The target was the ubiquitin Mut7-C domain-containing protein of Desulfosarcina ovata.

Target sequence: MKIRVRLYGTLGNDIPDHDRRTGKRVALPDGSKVSDLIAHLSIPPGKIGIITVDGNLAKAFDTLFEGNYVCMYHPIAGG

Starting minibinder sequence: DVHGMSREEMEDLARALAKNVKNGLKDPEKRAQALRIERQLDGPLSDAEFERVFRRYVRVVAKALGLSIHQ

The predicted pose of the binder on its target:
């Protein structure tokens, strides 16, 4: 399946082919979860705060589907 | 602009949270609190003021919706 991920702030700085405004197209096995996407991108889970899938708040165990648009944000309450 | 996210990016998150408040937050008092802060974010704020109100908005909405990801 193909999804698009957008990494906000500096989350995507080390991610090949990630554009801060348009994100990155990612191919994952059917049935992959949000946590599988995070692992595929090699982002430490502690660097990720809020996650949305198609504008809806999501959790790591939520299943992804073809054409989903995933947004990931920095933790906000760090200070 | 702050380390981590620009003001435009913070506005994107605020809009996503506002959608989820509208669709998912049923408690009328918590919902009214969230909407009140959202209206402050729409006002004429400097970038520093916007960030402070934005951080409060995220904290309030995350608590109200039961989010635990680094909050």
């Amino acid at each position: 399946m193909k999804i698009r991920v957008r990494l906000y702030g500096t989350l995507g700085n080390d991610i090949p082919d990630h554009d801060r405004r348009t994100g990155k197209r990612v191919a994952l096995p059917d049935g992959s979860k949000v946590s599988d996407l995070i692992a595929h991108l090699s982002i430490p889970p502690g660097k990720i705060g809020i996650i949305t899938v198609d504008g809806n708040l999501a959790k790591a165990f939520d299943t992804l589907f073809e054409g989903n648009y995933v947004c990931m944000y920095h933790p906000i309450a760090g200070g | 602009d702050v380390h981590g996210m620009s003001r435009e990016e913070m506005e994107d998150l605020a809009r996503a949270l506002a959608k989820n408040v509208k669709n998912g937050l049923k408690d009328p008092e918590k919902r009214a609190q969230a909407l009140r802060i959202e209206r402050q974010l729409d006002g004429p704020l400097s970038d520093a003021e916007f960030e402070r109100v934005f951080r409060r908005y995220v904290r309030v909405v995350a608590k109200a919706l039961g989010l635990s990801i680094h909050q």

All structures were generated by models, and all effects on binding were predicted from those structures rather than measured.

Round 1 tested S6W+L17Y in the binder, and predicted binding deteriorated versus the starting design, which remained the baseline. L17, in the first helix, had rested against target I50 and L57, whereas tyrosine kept only L57. Binder N20 also lost its hydrogen bond to the target G55 backbone. The new loop residue W6 lay against target R20 and R21, and binder E8 gained a salt bridge to R21. These gains may have been outweighed by tyrosine's poorer fit.

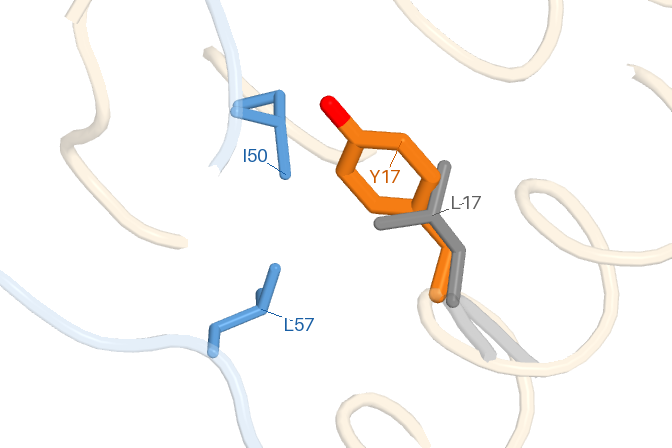
Binder change L17Y beside target I50 and L57, with the old side chain in gray, the new one in orange and target residues in blue. The close-ups each come from a single predicted structure, whose polar contacts are dashed; the discussion ignores those that don't recur across predictions.

With A16V+Q33E in round 2, the modelled association seemed to hold, and the baseline was kept. In the first helix, valine turned the glancing approach of A16 to target T52, G55 and Y73 into a firmer contact with T52. Position 33, in the second helix, stayed off the interface.

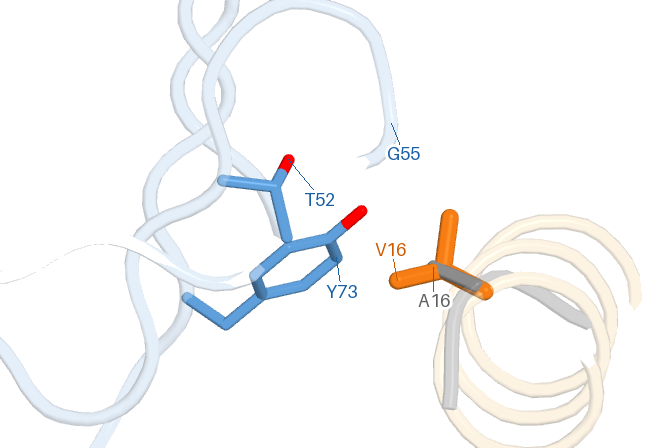
Binder change A16V with target T52, G55 and Y73.

Bearing L13N+L65F, the binder of round 3 was predicted to bind far less strongly and was discarded. No reliable placement emerged, so the new contacts were unknown. L13, in the first helix, had been nestled against target I50, Y73 and I76, while L65, in the third, only grazed target L57. Putting a polar amide into that largely nonpolar cluster was the likelier cause.

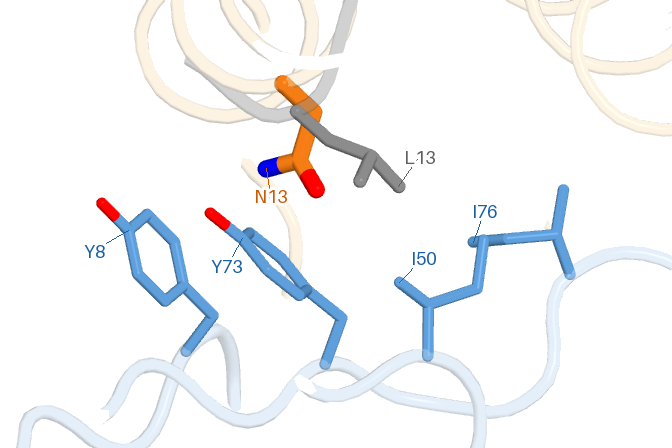
Binder change L13N, with the variant overlaid on the earlier design's pose, near target Y8, I50, Y73 and I76.

In round 4, D12Q+R55E came out worse than the baseline in predicted binding and was dropped. D12, in the first helix, had formed a salt bridge with target R6 and a hydrogen bond with target Y8. Glutamine hydrogen-bonded to both but lacked the charge for a salt bridge. In the third helix, R55E removed a hydrogen bond to the target I76 backbone. Either loss could have mattered, despite a new contact between binder I69 and target I50.

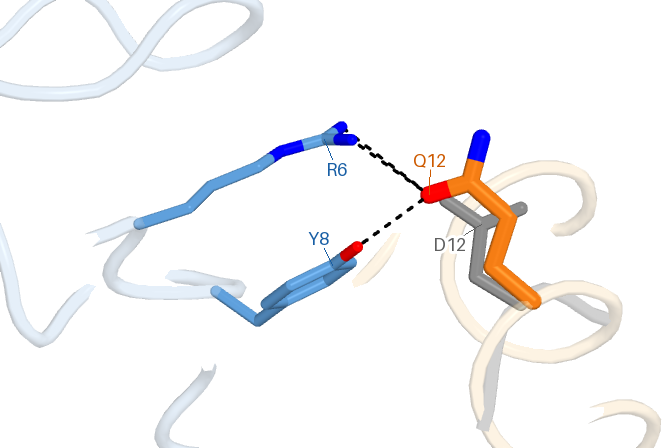
Binder change D12Q with target R6 and Y8.

For V2A+L65F in round 5, computed binding improved, and the pair entered the baseline. F65 settled against target L57, which leucine had only skimmed, while A2, in the N-terminal loop, came marginally within reach of target H74 and I76. The larger aromatic surface plausibly covered L57 better, although neither change was tested alone. The result also pointed to L13N as the main liability in round 3.

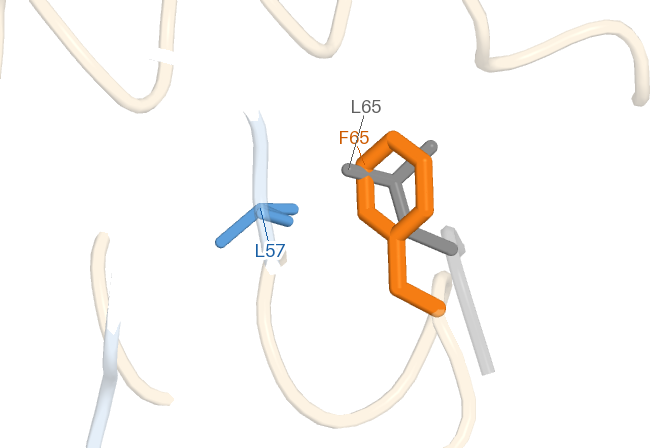
Binder change L65F with target L57.

Round 6 tested S6N+N20Q+R55E+F65Y, and predicted binding fell far below the baseline, which was retained. N20, in the first helix, had hydrogen-bonded to the backbone of target G55 and L57. The longer glutamine still touched L57 but made neither bond. E55 lost arginine's hydrogen bond to the target A77 backbone, while Y65 stayed against L57 and N6 remained peripheral. Binder M5 gained target Y73, and binder H3 left target H74. The missing hydrogen bonds offered a plausible explanation.

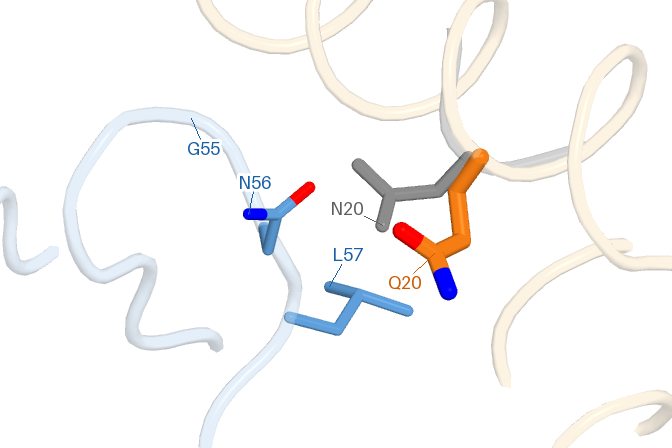
Binder change N20Q with target G55, N56 and L57.

With D1S+R31K+Q33R+V53I in round 7, the modelled association appeared to improve, and all four changes were carried forward. They lay at the N-terminus and in the second and third helices, and none engaged the target consistently before or after. The contacts therefore did not explain the gain.

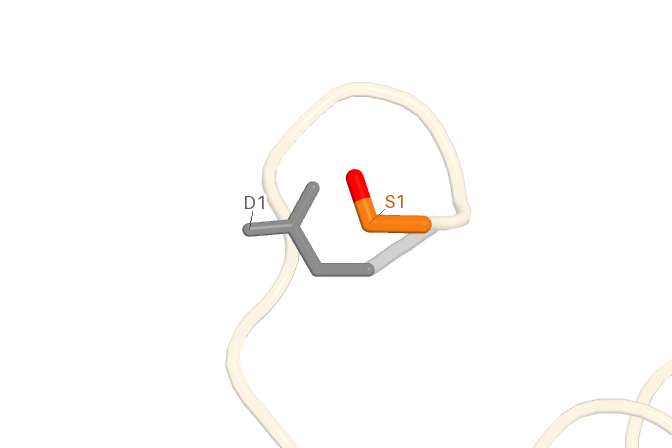
Binder change D1S, with no target residue close enough to be drawn.

Carrying E9M+R55M+V58Y+Q71F, the binder of round 8 was expected to bind much less strongly and was set aside. In the first helix, M9 still lay against target Y8 but gave up glutamate's salt bridge to target R20 and hydrogen bond to the target G9 backbone. M55 kept target I76, Y58 in the third helix reached both I50 and I76, and terminal F71 stayed clear.

The binder also moved on the target. Its H3, G4 and M5 lost target H74, R20 and Y8, respectively, while new contacts formed, including a salt bridge from binder E8 to target R6. Loss of the E9 anchor, the bulk of Y58, or both may have driven the rearrangement.

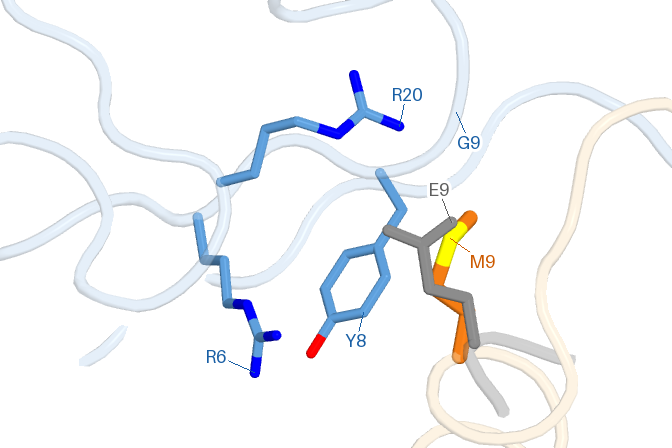
Binder change E9M with target R6, Y8, G9 and R20.

In round 9, L67I was roughly equivalent to the baseline in predicted binding and was not adopted. In the C-terminal loop, leucine had touched target L57 and K59, and isoleucine retained only L57. The K59 contact thus appeared to contribute little.

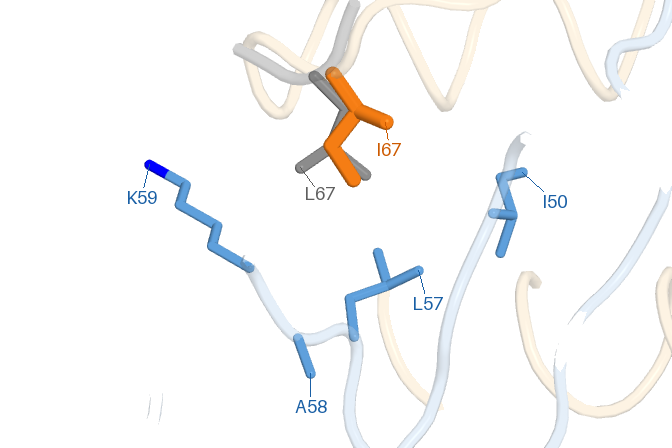
Binder change L67I with target I50, L57, A58 and K59.

For S6E+V58Y in round 10, computed binding deteriorated, and the baseline stood. E6, like serine, only brushed target R20. Y58 added target I50 to valine's contact with I76, and binder L67 moved from target K59 to I50. Meanwhile, binder M5 lost target Y8, as in round 8, and binder L17 lost target L57. The ring may have been too large to fit without displacing other contacts, though it was never tested alone.

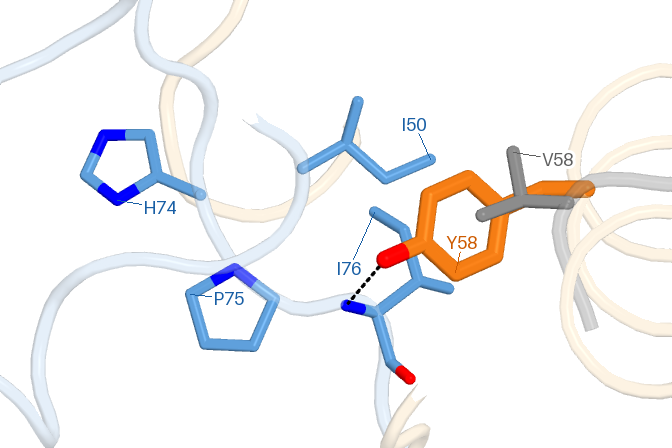
Binder change V58Y with target I50, H74, P75 and I76.

Round 11 tested L17S, and predicted binding dropped sharply, leaving the baseline unchanged. Leucine had spanned target I50 and L57, whereas the small, polar serine made no lasting contact with the target. This single change indicated that the nonpolar patch needed covering, and round 1 suggested that bulk alone was not enough.

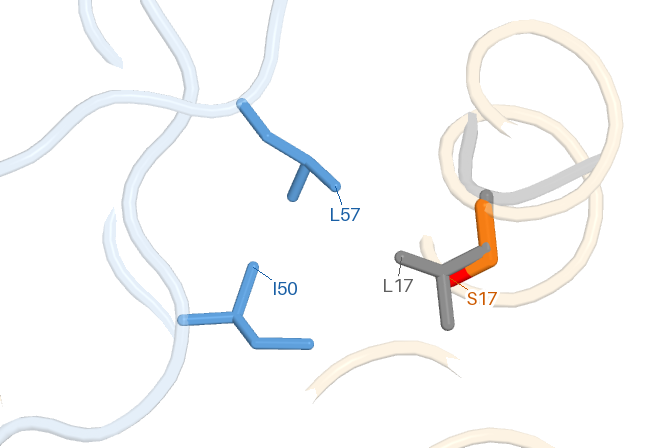
Binder change L17S with target I50 and L57.

With N20Y+F54Y+F65W+I69S in round 12, the modelled association seemed to hold, and none of the changes was kept. Y20 stayed against target L57 but lost asparagine's backbone hydrogen bonds and its contact with target N56. Y54, in the third helix, loosened its hold on target I76, and S69 withdrew from the target. W65, however, spread across target L57, A58 and K59.

Elsewhere, binder K19 gained a hydrogen bond to target N56, binder M5 reached target H74, and binder L67 exchanged target L57 and K59 for I50. Gains may have balanced losses, so the hydrogen bonds of N20 did not appear indispensable.

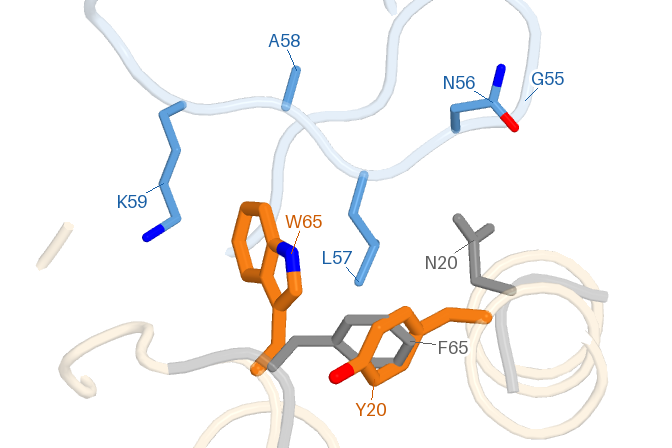
Binder changes N20Y and F65W with target G55, N56, L57, A58 and K59.

Bearing L13I+F65I, the binder of round 13 was predicted to bind far more weakly and was rejected. I13 kept target Y73 but lost I50, I65 only grazed target L57, and binder L67 lost target K59. Both replacements were hydrophobic, which suggested that shape and reach also mattered. Isoleucine branches closer to the backbone than leucine and offers less surface than phenylalanine.

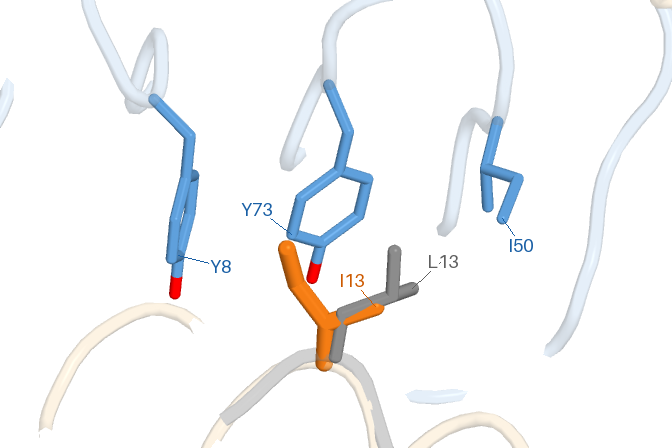
Binder change L13I with target Y8, I50 and Y73.

In round 14, D12H+L17S came out far worse than the baseline in predicted binding and was discarded. The variant could not be placed reliably on the target. It lacked both the carboxylate that had paired with target R6 and the leucine that had covered target I50 and L57. Because L17S was already damaging alone, the effect of histidine remained uncertain.

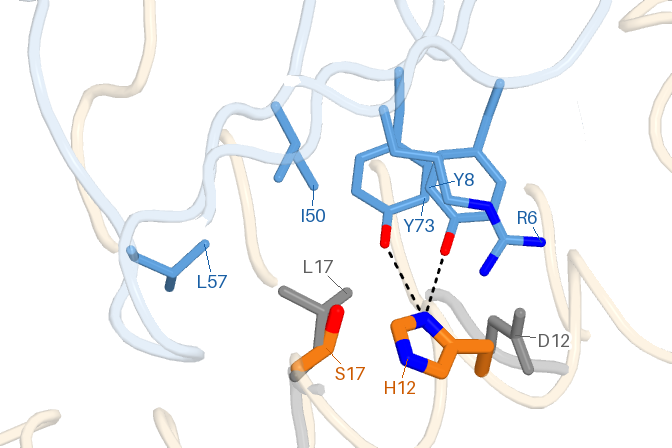
Binder changes D12H and L17S with target R6, Y8, I50, L57 and Y73.

For I69W in round 15, computed binding persisted essentially unchanged, and the baseline was retained. I69, in the C-terminal loop, had lightly touched target I76 and A77, whereas tryptophan lay against target G49, I50 and P75. The added contact brought no clear benefit, perhaps because fixing a mobile tail in place carried its own cost.

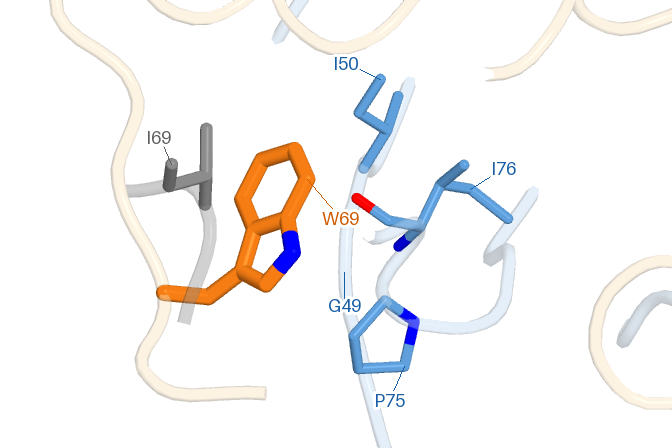
Binder change I69W with target G49, I50, P75 and I76.

Round 16 tested F54L, and predicted binding improved, making this variant the baseline. Leucine preserved phenylalanine's contact with target I76, and binder M5 now reached I76 too. A backbone hydrogen bond from binder H3 to target H74 was lost, as was the contact of binder L17 with target L57. The smaller side chain may have let the binder close more snugly around I76.

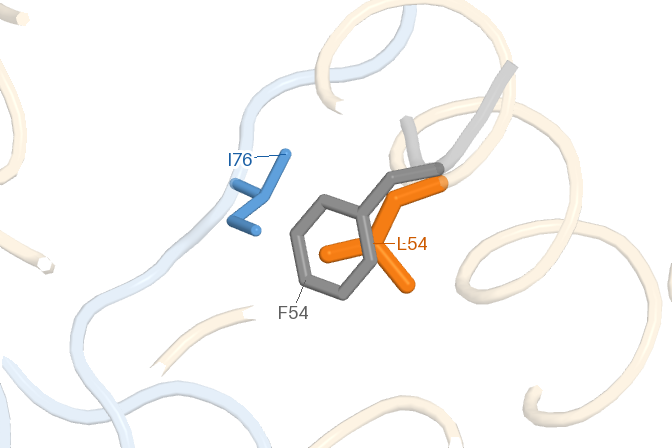
Binder change F54L with target I76.

The round 16 design was the best overall. It carried D1S+V2A+R31K+Q33R+V53I+F54L+L65F, had a confidently modelled interface, and was predicted to bind far better than the starting design.

Final sequence: SAHGMSREEMEDLARALAKNVKNGLKDPEKKARALRIERQLDGPLSDAEFERILRRYVRVVAKAFGLSIHQ

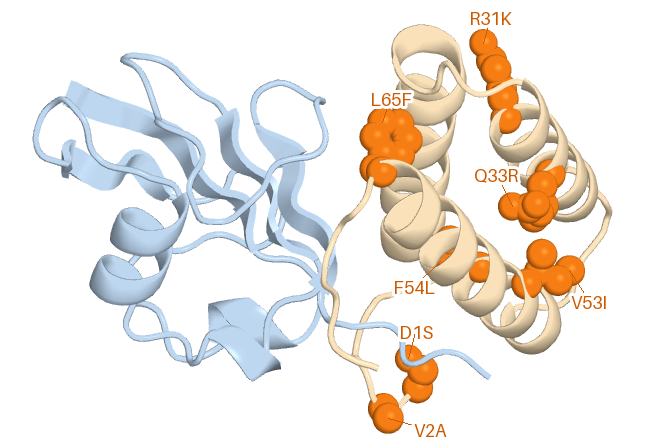
The final complex, with the target in pale blue, the binder in pale orange and side chains that differ from the start as orange spheres.

Overall, the predictions favored well-fitted hydrophobic side chains over the target's I50, L57, Y73 and I76. On the binder, these were leucine at 13 against I50 and Y73, leucine at 17 against I50, leucine rather than phenylalanine at 54 against I76, a compact valine at 58, and an aromatic residue at 65 against L57. Position 67 accepted leucine or isoleucine.

Beside this core, the favored designs kept acidic binder residues facing target arginines, with D12 at R6, E9 at R20 and E8 at R21, while binder M5, E9 and D12 surrounded target Y8. They also retained binder N20 for hydrogen bonds to the target G55 and L57 backbone, and binder R55 against target I76 and A77. Support for these choices came from combined changes or final contacts and was less direct.

The clearest predicted liability was a small polar residue at binder position 17. Variants also fared poorly with asparagine or isoleucine at 13, tyrosine at 17 or 58, isoleucine at 65, or loss of the native charge at 9, 12 or 55, though always alongside other changes. Extra bulk at 16 or 69 added contact without a clear predicted gain.